# A nanobody against a BLUF domain-containing protein

The nanobody covered a largely helical surface near the C-terminus of its target, a BLUF domain-containing protein from Gammaproteobacteria. There, a tryptophan and several other nonpolar side chains lay among aspartates and glutamines. Every structure and outcome below was computed, with nothing measured in a laboratory.

Target sequence: MTSQAIIQNEIQLVYISDRCASTDDVAINKIKLRAEPNNLRRNITGALLFTEHYFLQYLEGEAAVVDALYASICRDKRHNNVRLLLRKPIQQRDFSRWSLGVKKLLDNEENQDLIAVLNMLGQASNINESQLDWFKLALK

Starting nanobody: QLQLVESGGGLVQAGGSMRLSCAASRNVEDWAVGWHRQAPGKQRELVAKIIFTSTRYADSVKGRFTISRDNTKNTVYLQMNSLKVEDTAVYYCAARSPERKSYYWGQGTQVTVSS

Predicted starting complex, target first:
């Protein structure tokens, strides 16, 4: 066994998707209640942000586990047009204390900048990592 | 430790145009930068904001004002067209860093629209 076999093969994965009009906030709250214990068992951390129109999610964990979860997410009928924004190896997690932080971005003054950037990401053909880093800093 | 300097204000007739500039002392490419205004006796209000390529406008100026930026000059612009007397105010540039929620403000530039 090499020293690299001791180091976890962890990734951060970020996607954005179009929220189906039929998916109400009650359904989204049920996602949180189911996902938190499942993520804890699988050592997955992250955050799920959503508006009326979009989901954006950060997932962190062992690469095979995160990739499998992402494949399952792509089949979920509560959204469509799932687009991968980032998949990168990590040495340190950004959301290590959150098995799943779920945040609704209400259309108010406090959230205006977050919503503006999320809408930009949902419509853009080109995404750079600094835009995603902005979200991580804003979520604190 | 961010300085913002507004310029371009002055006197203009109603229906006219004017461009304001906000020069930042450093790169603000990933900052939220905006223009606010304060008319005499009124509270300061947001006019326009830009973050990355996303722009937002107050309803009262939508269609007449355009915010833009030139990151090579660390400068944000407010193009004001079809000016009205009620646009008379001191216009302030403000910026908020990605990791902090406090605003940095310029000293303001006076815009006066005469009928």
């Amino acid at each position: 066994m090499t020293s690299q076999a001791i180091i976890q093969n962890e990734i951060q994965l970020v996607y954005i998707s179009d929220r189906c009009a039929s998916t109400d906030d009650v359904a989204i709250n049920k996602i949180k209640l189911r996902a938190e214990p499942n993520n804890l068992r699988r050592n997955i951390t992250g955050a799920l942000l959503f508006t009326e129109h979009y989901f954006l999610q950060y997932l962190e964990g062992e690469a095979a586990v995160v990739d499998a979860l992402y494949a399952s997410i792509c089949r979920d009928k509560r959204h469509n047009n799932v687009r991968l924004l980032l998949r990168k190896p990590i040495q340190q997690r950004d959301f290590s204390r959150w098995s799943l932080g779920v945040k609704k971005l209400l259309d108010n003054e406090e959230n205006q900048d977050l919503i503006a950037v999320l809408n930009m990401l949902g419509q853009a053909s080109n995404i750079n990592e600094s835009q995603l880093d902005w979200f991580k800093l804003a979520l604190k | 430790q961010l300085q913002l300097v507004e310029s371009g204000g002055g006197l203009v007739q109603a229906g006219g145009s004017m461009r304001l500039s906000c020069a930042a002392s450093r790169n603000v490419e990933d900052w939220a930068v905006g223009w606010h205004r304060q008319a005499p006796g009124k509270q300061r209000e947001l006019v326009a904001k830009i973050i990355f390529t996303s722009t937002r406008y107050a309803d009262s100026v939508k269609g007449r004002f355009t915010i833009s930026r030139d990151n090579t000059k660390n400068t944000v612009y407010l193009q004001m067209n079809s000016l009205k007397v009620e646009d008379t105010a001191v216009y302030y540039c403000a910026a908020r860093s990605p990791e902090r929620k406090s605003y940095y403000w310029g000293q303001g530039t006076q815009v006066t629209v005469s009928s």

Residues are numbered sequentially along each chain, not by an antibody scheme. Each round mutated the running best, initially the starting nanobody, and was compared with it. Mutations were carried forward only when the variant ranked better.

1. The first round combined K49→H and F52→T in the binder's CDR2 loop. K49 had formed a salt bridge with target D113, while F52 had rested against target V117, M120, Q131 and W134. The variant ranked far worse and could not be placed reliably on the target. Histidine is shorter than lysine and mostly uncharged, and threonine offers much less nonpolar surface than phenylalanine, so either mutation could have been responsible.

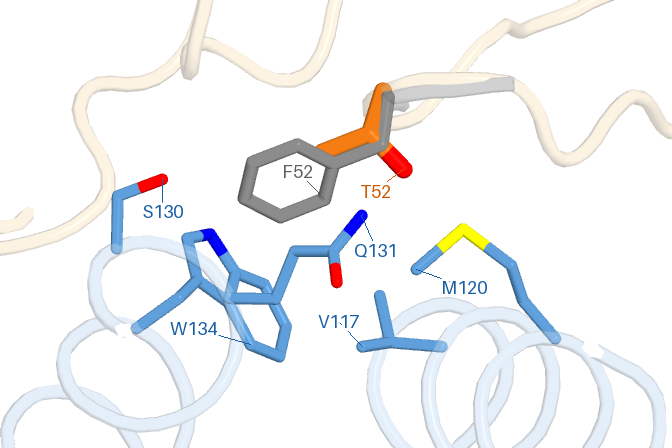
F52→T is overlaid on the earlier design's pose near target V117, M120, Q131 and W134, with the old side chain gray, the new one orange and target residues blue. These views use one predicted model apiece and draw its polar contacts as dashes; the discussion ignores those that don't recur across predictions.

2. The mutation S54→F put an aromatic ring in place of a CDR2 serine that lay against target A116. It was predicted to diminish binding. F54 still touched A116, but binder F52 lost its contact with target V117, suggesting that the new ring disturbed the neighboring packing.

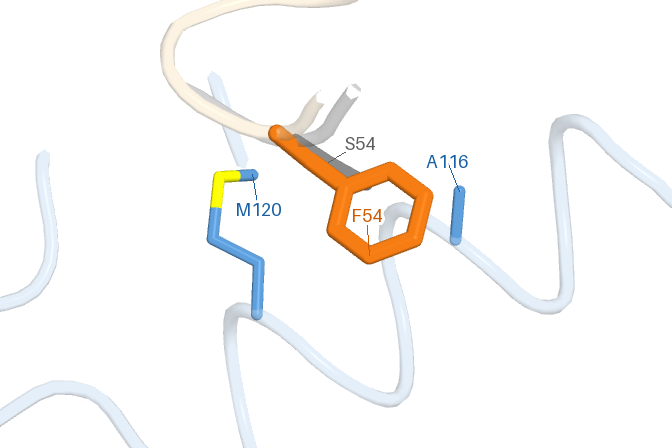
S54→F is shown beside target A116 and M120.

3. In CDR3, K101→R exchanged one positive side chain for another where the lysine had only grazed target A138. The exchange was predicted to be neutral and was not kept. R101 made no lasting contact with the target, so there was probably little to gain or lose.

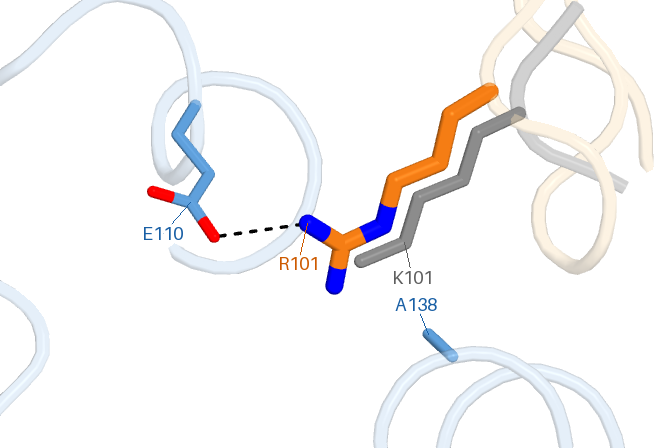
K101→R is shown with target E110 and A138.

4. This round introduced leucine in both CDR2 and CDR3, through S54→L and P98→L. The serine had touched target A116, and the proline had leaned on target W134. Together the mutations were predicted to be deleterious. Yet L54 reached target A116, V117 and M120, and L98 reached target D133, W134 and L137. These broader contacts did not explain the decline, and neither leucine was tested alone.

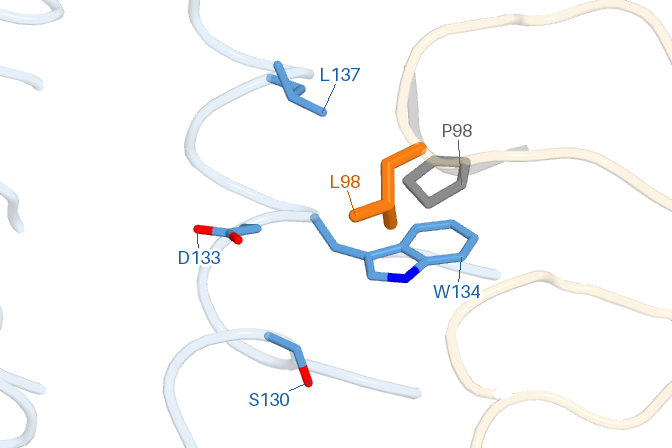
P98→L is shown among target S130, D133, W134 and L137.

5. The mutation A32→H enlarged a CDR1 alanine that had made only glancing contact with target D113. This variant was predicted to bind far worse, and no dependable binding pose emerged. The alanine probably occupied a space too tight for an imidazole ring. A residue that touches little can still matter by being small.

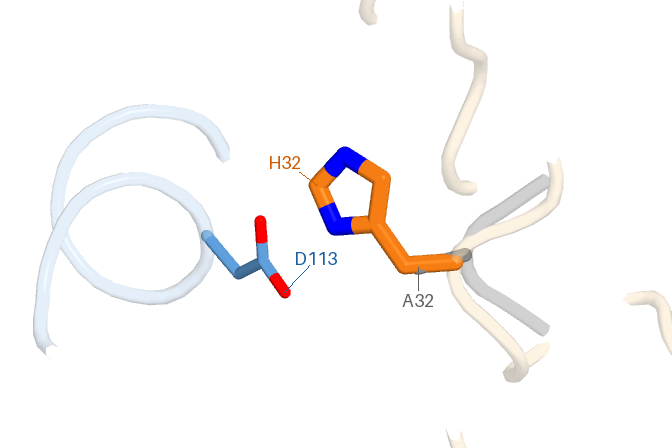
A32→H is shown next to target D113.

6. Binder I51, in CDR2, had nestled against target V117 and W134, and I51→Q replaced its branched hydrocarbon with a polar side chain. The mutation was predicted to be very harmful, leaving the nanobody's position uncertain. The likely reason was that an amide pays to shed its water and finds little compensation between a valine and the face of a tryptophan.

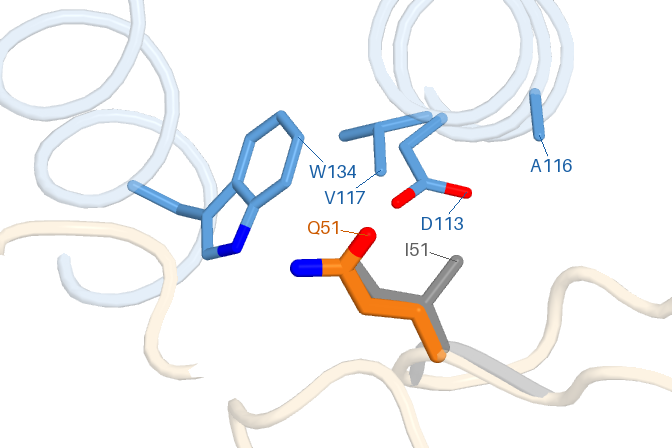
I51→Q is overlaid on the earlier design's pose, with target D113, A116, V117 and W134.

7. With S54→H, the serine beside target A116 became a polar aromatic residue. The variant ranked about the same, so serine stayed. H54 kept the A116 contact and extended to target M120. Set beside round 2, this suggested that the site could accommodate a ring, with the smaller, more polar histidine fitting more easily than phenylalanine.

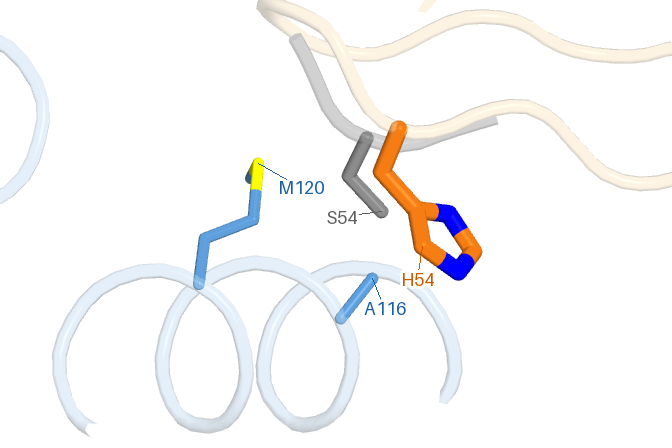
S54→H is shown with target A116 and M120.

8. Next, I51→R was paired with S54→H, altering the isoleucine against target V117 and W134 and the serine against target A116. The pair was predicted to diminish binding sharply, and the modelled complex was unreliable. Because S54→H alone had been neutral, the arginine was the likely cause. Like glutamine, it would have brought a strongly polar group into a nonpolar site.

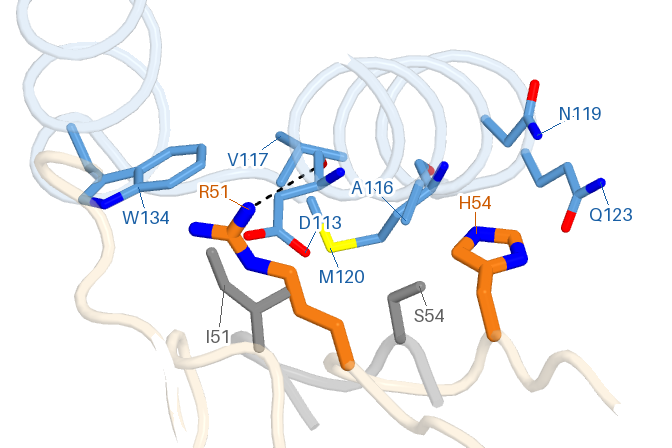
I51→R and S54→H are shown with target residues including D113, A116, V117, M120 and W134.

9. The mutation E99→D shortened an acidic CDR3 side chain that had rested on target L137. It was predicted to boost binding, and the variant became the running best. D99 still met L137, while binder R100 gained contact with target A138. Removing a methylene group while keeping the charge may have let the loop settle closer to the target.

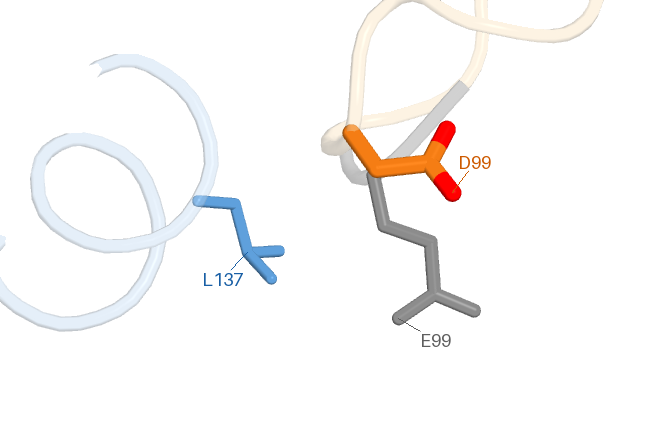
E99→D is shown beside target L137.

10. This round joined R56→N in CDR2 with P98→S in CDR3. In the running best, R56 lay along target Q112 and hydrogen-bonded to it, and P98 touched target W134. The double mutant ranked worse. N56 had no persistent target contact, and S98 only brushed target W134 and L137. Asparagine was probably too short to replace arginine, although this round could not separate the two effects.

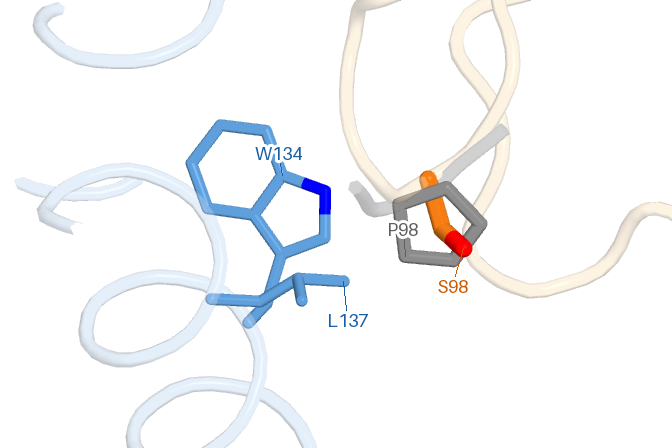
P98→S is shown with target W134 and L137.

11. In CDR1, D30→L removed the charge from a residue whose backbone hydrogen-bonded to target W134. The mutation was predicted to be harmless but offered no advantage, and it was not retained. L30 preserved that bond, which did not require a particular side chain, and touched target S130. Elsewhere, binder R100 met target E110 while binder S54 left target A116, changes that may have offset one another.

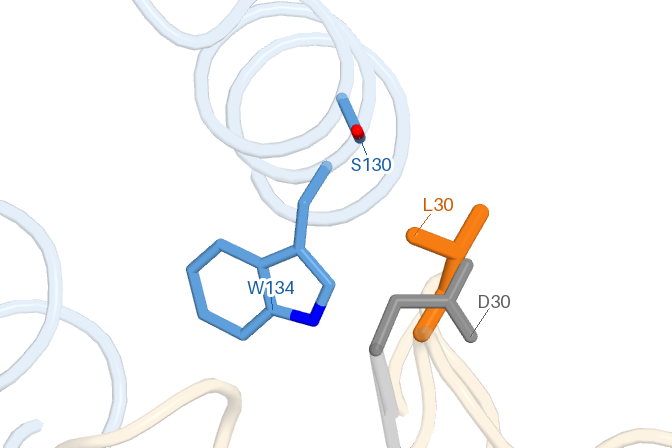
D30→L is shown near target S130 and W134.

12. The single mutation F52→S removed the ring that had contacted target V117, M120, Q131 and W134. The resulting nanobody was predicted to bind far worse and had no well-defined placement. A small hydroxyl-bearing residue presumably could not cover this largely nonpolar patch, which may also have applied to the threonine in round 1.

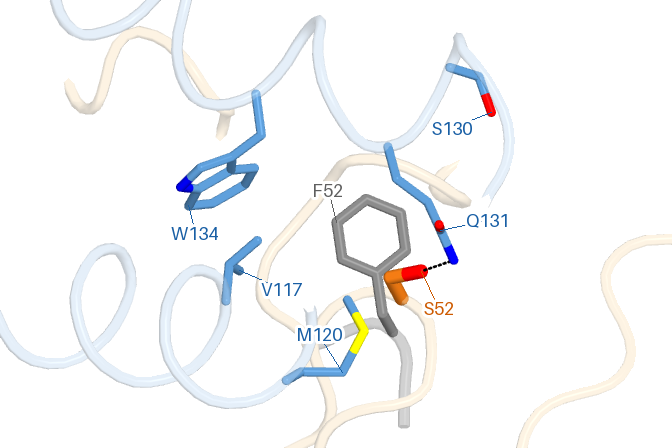
F52→S is shown among target V117, M120, S130, Q131 and W134.

13. The mutations K101→R and S102→D changed adjacent CDR3 residues, neither of which had consistently touched the target in the running best. They were predicted to be beneficial together, and both were carried forward. R101 only skimmed target L137, and D102 had no stable target contact. In CDR1, however, D30 gained packing and a hydrogen bond with target S130, and A32 came against target W134. Meanwhile, binder S54 lost contact with target A116, and binder R56 and R100 lost hydrogen bonds to target Q112 and the target E110 backbone, respectively. The benefit thus seemed indirect, perhaps a small shift in how the loops sat. K101→R had been neutral on the starting design, which pointed to D102 or the combination, but S102→D was never tested alone.

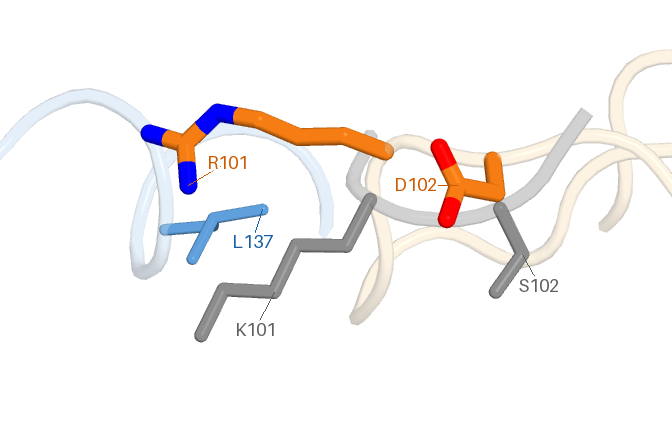
K101→R and S102→D are shown with target L137.

14. With F52→Q, a flexible amide replaced the ring lying against target V117, M120, Q131 and W134. This was predicted to be harmful. Q52 held on to M120 and Q131 but lost V117 and W134. Glutamine was apparently long enough to cover part of the patch, but lacked the broad nonpolar face of phenylalanine.

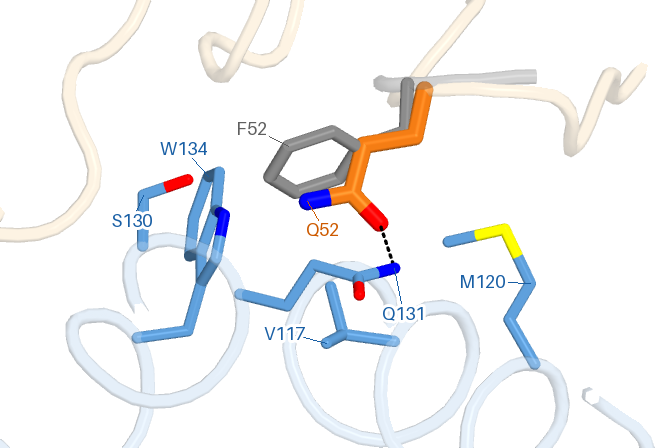
F52→Q is shown among target V117, M120, S130, Q131 and W134.

15. Here P98→S was made alone, at a proline that now touched target D133 and W134. The variant ranked better and became the running best. S98 touched the same residues, so the contacts did not explain the gain, though releasing proline's backbone constraint may have relaxed CDR3. The result also implicated R56→N in round 10, with the caution that the surrounding loop had since changed.

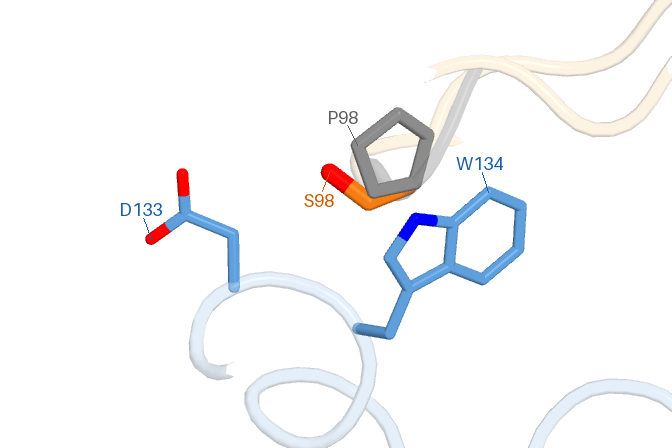
P98→S is shown with target D133 and W134.

The best design overall carried E99→D, K101→R, S102→D and P98→S, all in CDR3. It ranked far better than the starting nanobody, and its interface was predicted with confidence.

Final nanobody: QLQLVESGGGLVQAGGSMRLSCAASRNVEDWAVGWHRQAPGKQRELVAKIIFTSTRYADSVKGRFTISRDNTKNTVYLQMNSLKVEDTAVYYCAARSSDRRDYYWGQGTQVTVSS

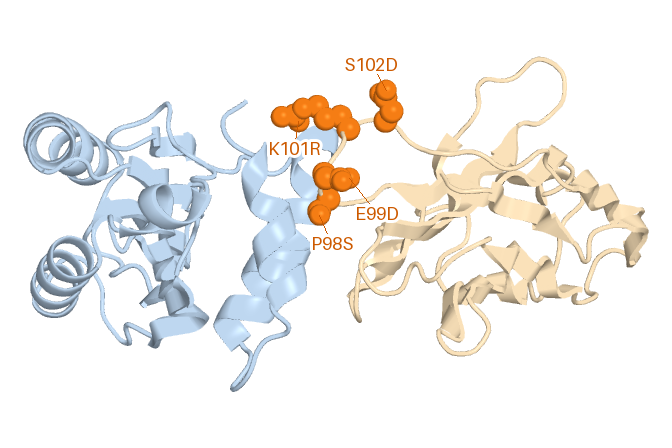
The whole final complex is shown with the target pale blue, the binder pale orange and the side chains that differ from the start as orange spheres.

The predictions favored a binder that covered target V117, M120 and W134 with nonpolar side chains: a branched aliphatic residue at binder position 51 and an aromatic ring at 52. Beside this core, positive side chains suited target D113, which formed salt bridges with binder K49, R56 and R96 in the final model, although none of these was tested in isolation. Hydrogen bonds completed the interface, from binder D30 to target S130 and W134, from binder R56 to the target Q112 backbone, and from binder R101 to the target backbone at L137 and K140.

In the surrounding loops, the predictions favored a small alanine at binder position 32, serine at 98, the shorter acid at 99, and arginine with aspartate at 101 and 102. Serine or histidine served at 54. They argued against polar or charged replacements at 51, polar ones at 52, a bulky residue at 32 and phenylalanine at 54. Shortening K49 or R56, or placing leucine at 54 or 98, also looked unfavorable, though that evidence came only from paired mutations.